The binder covered a mostly helical face of FliS, a flagellar protein from Clostridiaceae, where methionine, phenylalanine, leucine and isoleucine side chains lay among charged and polar groups.

Target sequence: MESGNNIKNAEYIDKIDIVQKYIEKAWKSFILCEFDSGMKYFGNIMAGLDEIITCIANINNKLKLNININYMLEILQKLEKSITIKDYVYSADLLKYEIDPILRKWKELLA

Starting minibinder, 71 residues: NESEELSEEESEEELREINKKRQEIMFAIYAALAEQGPEHGRKFDKAMAEAEEEGFDLAQTVAKMREEFAQ

Backbone model:
């Protein structure tokens, strides 16, 4: 009866893993000053995050898990501002040190 | 428990507000990237296409914004 939820959670965990891979690639690209590559990986990250946040918000609403979705959204607002001022090192650090840890917590909740 | 009981309508409204805020932020990010040059906008579009191939559903808002800038 609950096995369908476990299969669905595994799919979301896999999607989070993919986004975390792109976060590592973007961070490495910006550290190595390969900004064109970093900007592309940025797009991959945003597409994945859009779906993951949608899924986590739905699960949180249905199961009343008290996940702070707004905290992730606040970090994304900082990310937008960092891109606007072209501070790509700060953008990469937001991804690696603020967004990635939240994704790790979300994977633990789904496991 | 004693103070966390929300009606189904209130729960759906909270979800709608979260989704609205998410979409607005994703629009702002896409716009910030596109403003930096057409090359950056095209790279973002390519990344969105790759995400679709990897099985991610595109956010309606990001896809709509991309479509508007393609004109």
């Amino acid at each position: 009866m609950e096995s369908g939820n476990n299969i669905k959670n595994a799919e979301y965990i896999d999607k989070i893993d993919i986004v975390q891979k792109y976060i590592e690639k973007a961070w490495k690209s910006f550290i190595l000053c390969e900004f064109d590559s970093g900007m592309k990986y940025f797009g991959n990250i945003m597409a994945g995050l859009d779906e993951i946040i949608t899924c986590i918000a739905n699960i949180n609403n249905k199961l009343k898990l008290n996940i702070n979705i707004n905290y992730m959204l606040e970090i994304l607002q900082k990310l937008e501002k960092s891109i606007t001022i072209k501070d790509y090192v700060y953008s990469a650090d937001l991804l690696k040190y603020e967004i990635d840890p939240i994704l790790r917590k979300w994977k633990e909740l789904l496991a | 428990n004693e103070s966390e009981e929300l009606s189904e309508e209130e729960s759906e409204e909270e979800l709608r507000e979260i989704n609205k805020k998410r979409q607005e932020i994703m629009f702002a990010i896409y716009a910030a990237l596109a403003e930096q040059g057409p090359e950056h906008g095209r790279k973002f579009d390519k990344a969105m296409a790759e995400a679709e191939e990897e099985g991610f559903d595109l956010a309606q808002t990001v896809a709509k914004m991309r479509e508007e800038f393609a004109q």

All structures and effects on binding described here came from computation, not experiment. Substitutions always refer to the binder, and each mutant was compared with the parent sequence, meaning the best design up to that point.

The first mutant combined p.Ser11Gln, p.Ala28Arg and p.Ile29Tyr in helix 1. The serine had hydrogen-bonded to target Lys64, the alanine had touched target Glu80, and the isoleucine had rested against target Met46 and Glu80. Predicted affinity decreased. The tyrosine reached target Phe42, but neighbouring binder residues lost target Ile83, suggesting that the added bulk disturbed the helix's seating.

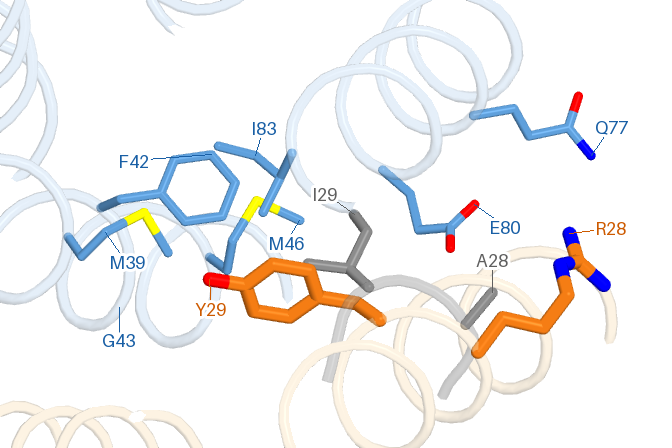
Binder p.Ile29Tyr and p.Ala28Arg near target Phe42, Met46 and Glu80, with old side chains gray, new ones orange and target residues blue. Here and below, any dashes link polar atoms that lie close in one sampled model; the description keeps to bonds found in a majority of the models.

Next came p.Leu15Ile, p.Arg22Val and p.Ile29Arg. The leucine had covered target Ala57, Asn58 and Asn61, and the original arginine had formed a salt bridge with target Asp50. This mutant was predicted to bind far worse. It could not be placed reliably, perhaps because it removed an ion pair while bringing charge to a largely nonpolar patch.

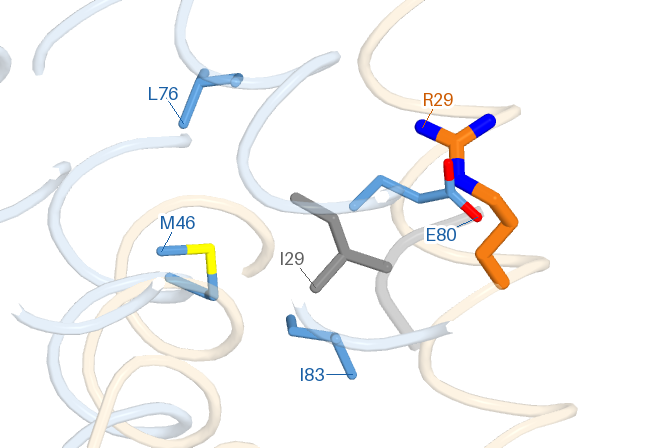
Binder p.Ile29Arg, overlaid on the parent's pose, near target Met46, Leu76 and Glu80.

In p.Lys21Thr, p.Ile29Trp and p.Gly55Glu, the same isoleucine was replaced along with a lysine lying on target Leu73 and a loop glycine grazing target Lys15. Predicted affinity decreased sharply. No dependable binding geometry emerged, so crowding by tryptophan remained only a possibility.

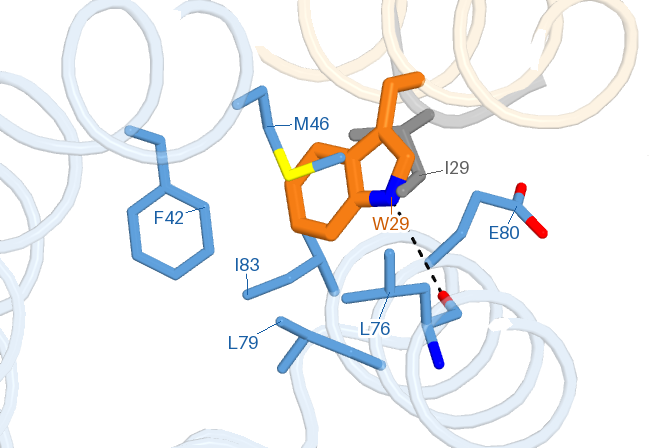
Binder p.Ile29Trp near target Phe42, Met46 and Leu79.

Another mutant paired p.Ile29Met, facing target Met46 and Glu80, with p.His40Ala in helix 2, where histidine had brushed target Met39. Predicted affinity was essentially unchanged. Methionine kept both partners and added target Phe42 and Leu79, although nearby packing on target Ile83 was lost. A flexible nonpolar chain apparently suited this position.

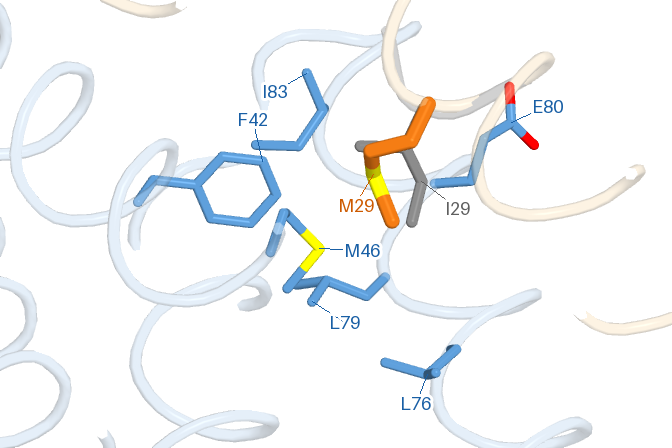
Binder p.Ile29Met near target Phe42, Met46 and Leu79.

The substitutions p.Glu2Ser, p.Gln36Tyr and p.Pro38Glu followed. Only the glutamine, late in helix 1, had made steady contacts, touching target Lys86 and hydrogen-bonding to target Tyr88 and the Ile83 backbone. Predicted affinity increased, and all three entered the parent sequence. In a shifted pose, the tyrosine hydrogen-bonded to target Asp36 and lay against target Met39 and Tyr88, while binder Glu39 paired with target Lys86. A ring offering both packing and a hydroxyl was the likeliest contributor, though it was not tested alone.

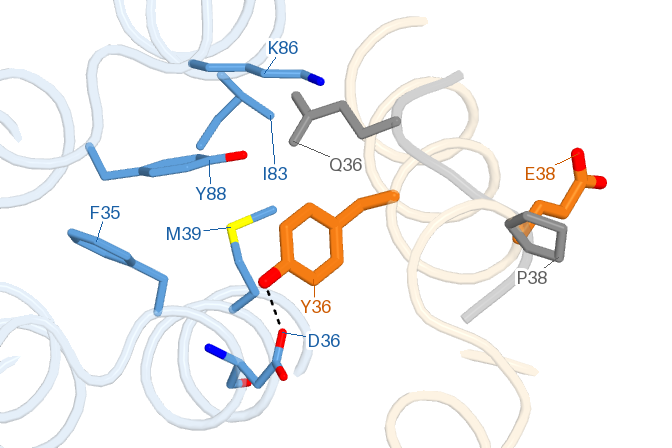
Binder p.Gln36Tyr and p.Pro38Glu with target Asp36, Met39 and Tyr88.

One substitution fell in each helix with p.Met26Phe, p.Ala51Tyr and p.Leu58Lys. On the target, the methionine had touched Leu49 and Asp50, the alanine had skimmed Tyr22 and Asn44, and the leucine had met Gly43. The mutant was predicted to bind about as well as its parent. Phenylalanine added target Met46, Ile53 and Leu76, but the other two new residues found no steady partner, so gains and losses may have cancelled.

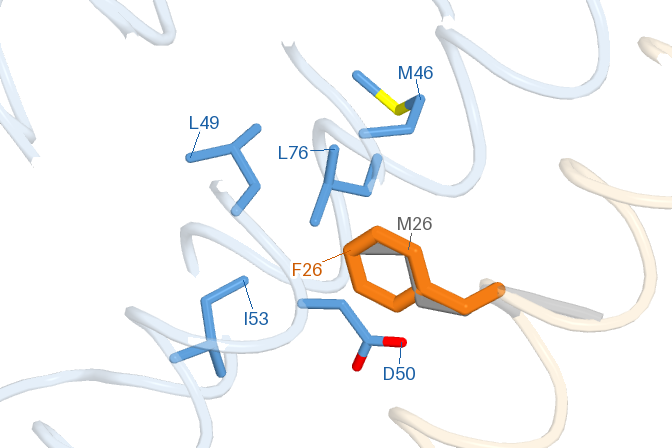
Binder p.Met26Phe near target Met46, Ile53 and Leu76.

The pair p.Ile18Trp and p.Phe56Asn replaced an isoleucine touching target Ile69 and a loop phenylalanine touching the target's Ile18, Ala47 and Gly48. Predicted affinity held level. Tryptophan spread across target Ile53, Ala57, Ile69 and Leu73, possibly compensating for asparagine, which retained only target Ala47.

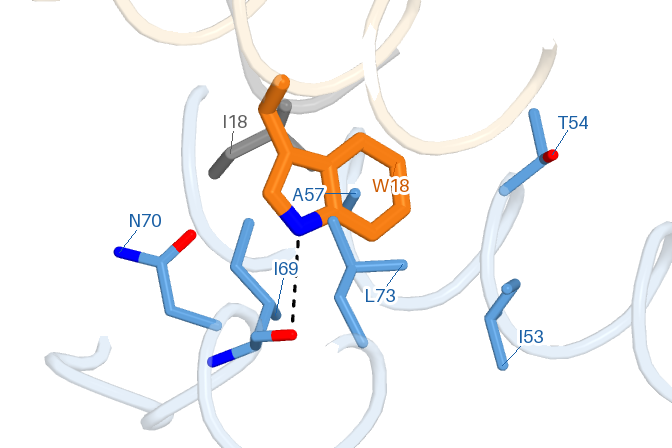
Binder p.Ile18Trp near target Ile53, Ile69 and Leu73.

With p.Ser11Leu, p.Leu33Thr and p.Glu54Met, the residues replaced had contacted target Lys64, Phe42 and Tyr22, respectively. Little changed in predicted affinity. The new leucine made a backbone hydrogen bond with target Asn61, threonine met target Met39, and methionine stayed against target Tyr22 without hydrogen-bonding. The original polar contacts therefore seemed replaceable.

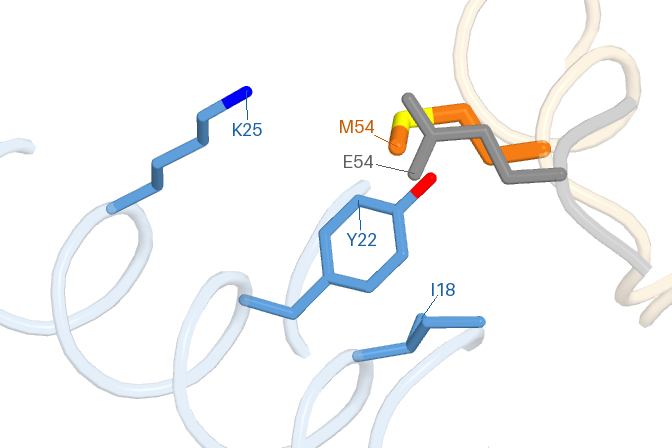
Binder p.Glu54Met near target Tyr22.

Two acidic substitutions, p.Tyr36Glu and p.Glu39Asp, altered the ring beside target Asp36 and the salt bridge to target Lys86. The result was predicted to bind worse. The pose moved, the new glutamate hydrogen-bonded to target Tyr88 but left target Asp36, and the shorter aspartate lost the bridge. Either loss could have mattered.

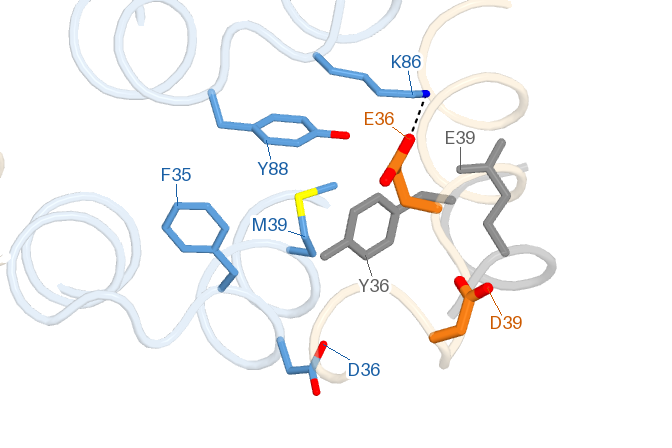
Binder p.Tyr36Glu and p.Glu39Asp with target Asp36, Lys86 and Tyr88.

Successive turns of helix 1 received p.Ile25Leu, p.Ile29His and p.Leu33Tyr. Together, the old side chains had covered target Phe42, Met46, Leu73, Leu76, Gln77 and Glu80. A large decrease in predicted affinity followed. The model gave no trustworthy placement; rigid, partly polar rings may have fitted this strip poorly.

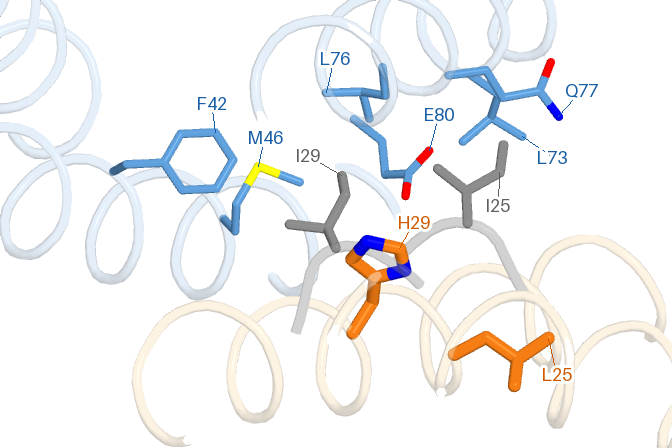
Binder p.Ile29His and p.Ile25Leu near target Met46, Leu73 and Leu76.

Charges were introduced by p.Ile18Glu and p.Leu58Arg, where the old residues had touched target Ile69 and Gly43, respectively. Predicted affinity decreased steeply. The binder shifted, with glutamate still against target Ile69 and arginine lacking a steady partner. Since lysine at binder position 58 had been tolerated in another combination, a carboxylate on a hydrophobic patch was the stronger suspect.

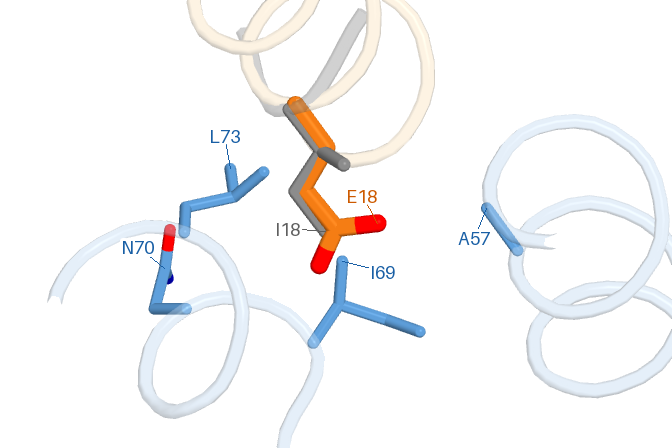
Binder p.Ile18Glu near target Ile69 and Leu73.

The next mutant carried p.Tyr30Phe and p.Ala47Val. The helix 1 tyrosine had leaned on target Met46 and hydrogen-bonded to its backbone, while the helix 2 alanine had touched target Lys40. This design was predicted to bind far better and became the parent sequence. Phenylalanine stayed on target Met46, and valine made no steady contact. The pose shifted, giving up the salt bridge to target Lys86 but bringing binder Ile29 onto target Leu76 and binder Ala32 and Leu33 onto target Ile83. Removing the hydroxyl may have let the helix settle differently, although the valine could also have driven the change.

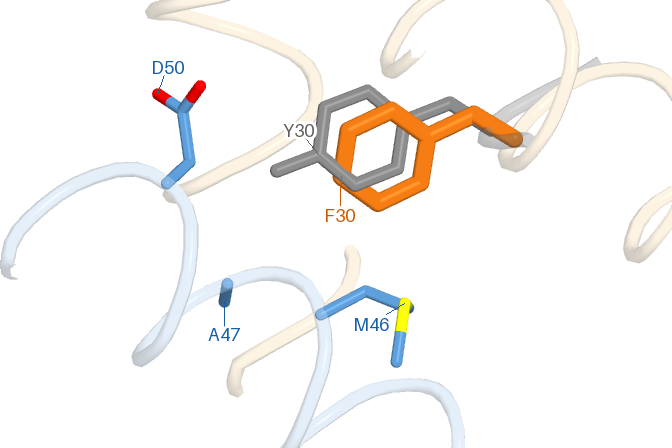
Binder p.Tyr30Phe near target Met46, Ala47 and Asp50.

Histidines entered through p.Ala28His and p.Phe69His, replacing an alanine against target Glu80 and a helix 3 phenylalanine against target Gly43. Predicted affinity decreased greatly. The first histidine kept its partner, the second did not, and the binder moved, losing contacts with target Leu76 and Ile83. Extra bulk at the first site or polarity at the second may have unseated it.

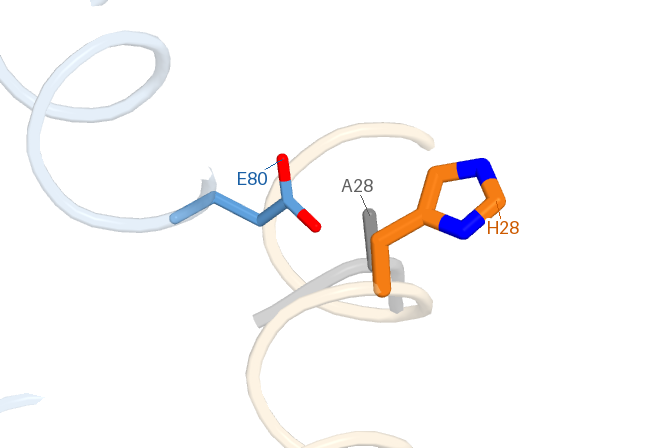
Binder p.Ala28His beside target Glu80.

The set p.Ile18Val, p.Arg22Lys and p.Leu33Tyr lay along helix 1. On the target, the isoleucine had touched Ile69 and Leu73, the arginine Asp50, Ile53, Thr54 and Leu73, and the leucine Phe42 and Ile83. The mutant was predicted to bind much worse. Lysine preserved the salt bridge in a shifted pose, but valine lost target Leu73 and tyrosine lost target Ile83. Keeping the charge was apparently insufficient when packing changed.

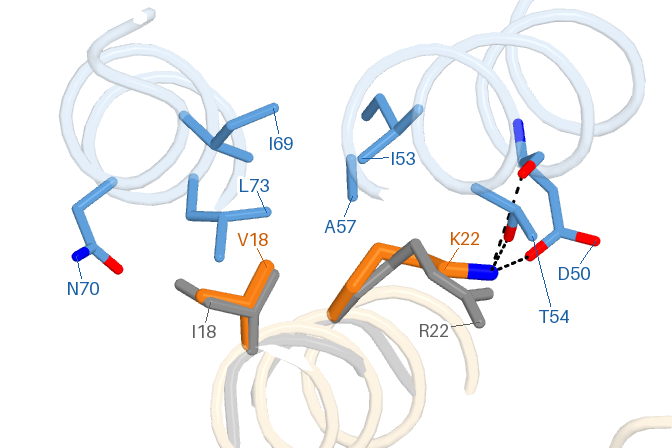
Binder p.Arg22Lys and p.Ile18Val near target Asp50, Ile69 and Leu73.

In p.Tyr36Val with p.Arg66Tyr, the outgoing tyrosine had engaged target Asp36, Met39 and Tyr88, and the helix 3 arginine had formed a salt bridge with target Asp50. Predicted affinity decreased. Valine touched only target Lys86, and the new tyrosine offered target Asp50 a hydrogen bond in place of an ion pair, so both sites plausibly contributed.

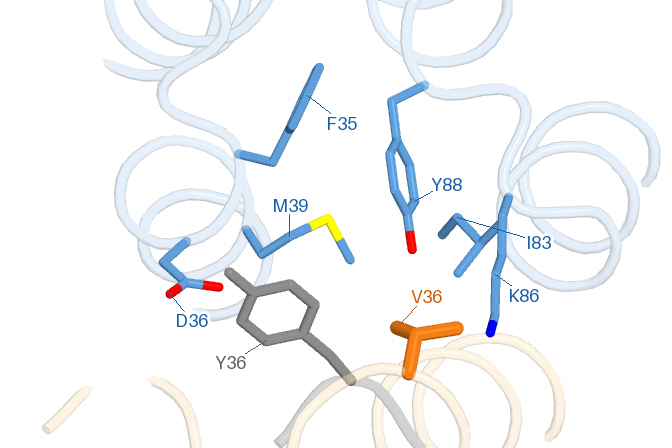
Binder p.Tyr36Val near target Asp36, Lys86 and Tyr88.

The combination p.Leu15Phe and p.Tyr36Arg exchanged a leucine on target Ala57 and Asn61 and that same tyrosine beside target Asp36. It was predicted to bind far worse. Phenylalanine kept the leucine's partners, whereas arginine abandoned the tyrosine's and approached target Lys86. Repulsion between positive charges probably compounded the loss of the ring.

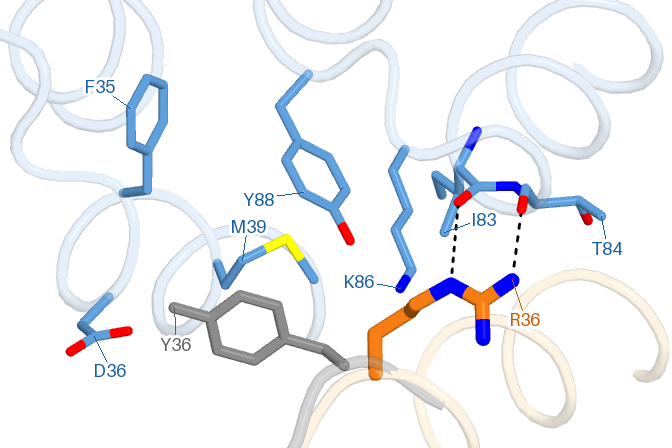
Binder p.Tyr36Arg near target Asp36, Thr84 and Lys86.

For p.His40Phe and p.Ala59Glu, the histidine had touched target Met39 and hydrogen-bonded to its backbone, while the alanine had no steady partner. Predicted affinity stayed about the same. Phenylalanine maintained the packing, suggesting that the hydrogen bond was dispensable.

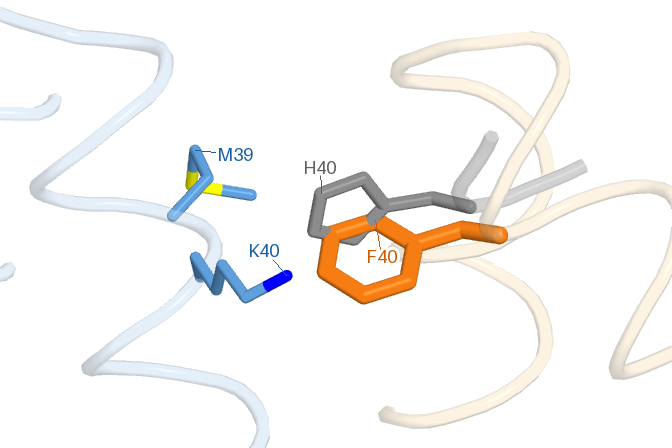
Binder p.His40Phe near target Met39 and Lys40.

A mutant with p.Arg22Met and p.Ala70Phe replaced an arginine bonded to target Asp50 and Thr54 and an alanine making a backbone hydrogen bond with target Asn44. Predicted affinity decreased sharply. The pose shifted, methionine kept packing contacts but neither polar bond, and phenylalanine found no steady partner. Nonpolar contact alone seemingly could not replace the lost interactions.

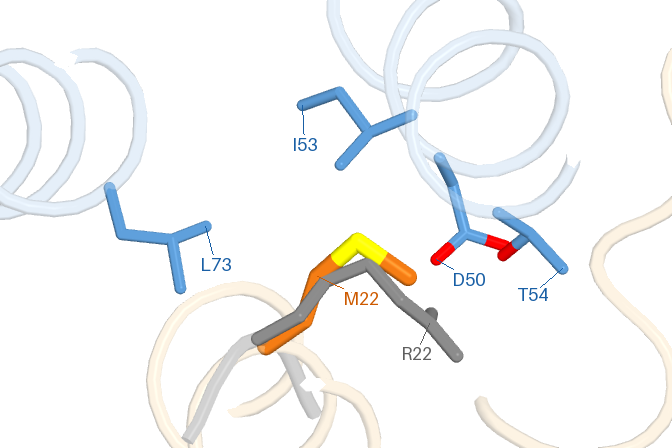
Binder p.Arg22Met near target Asp50, Ile53 and Thr54.

The best design overall carried p.Glu2Ser, p.Tyr30Phe, p.Gln36Tyr, p.Pro38Glu and p.Ala47Val. It was predicted to bind far better than the start, with a confidently modelled interface in which helix 1 dominated and helix 3 had largely taken over from helix 2.

Final sequence: NSSEELSEEESEEELREINKKRQEIMFAIFAALAEYGEEHGRKFDKVMAEAEEEGFDLAQTVAKMREEFAQ

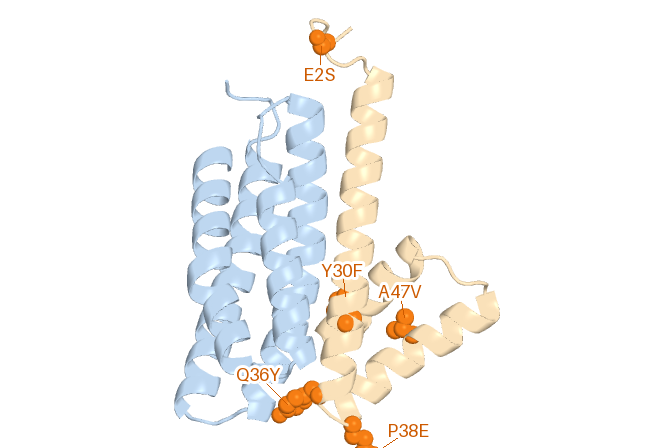
The final complex, with the target pale blue, the binder pale orange and side chains differing from the start as orange spheres.

The predictions favored a nonpolar stripe of binder Ile18, Ile25, Met26, Ile29, Phe30 and Leu33 across target Phe42, Met46, Ile69, Leu73, Leu76 and Ile83. Around it, they favored binder Tyr36 reaching target Asp36, Met39 and Tyr88, binder Arg22 and Arg66 pairing with target Asp50, and binder Phe69 over target Gly43. Tolerated binder alternatives included Trp18, Phe26, Met29, Thr33 and Phe40.

Because substitutions always came in groups, the cautions for single binder positions remained inferences. The predictions disfavored rings or charge at 29, large side chains at 28, tyrosine at 33, and a shorter or acidic residue at 18. They also went against replacing either arginine facing target Asp50, and against giving up binder Tyr36, especially for a positive charge beside target Lys86.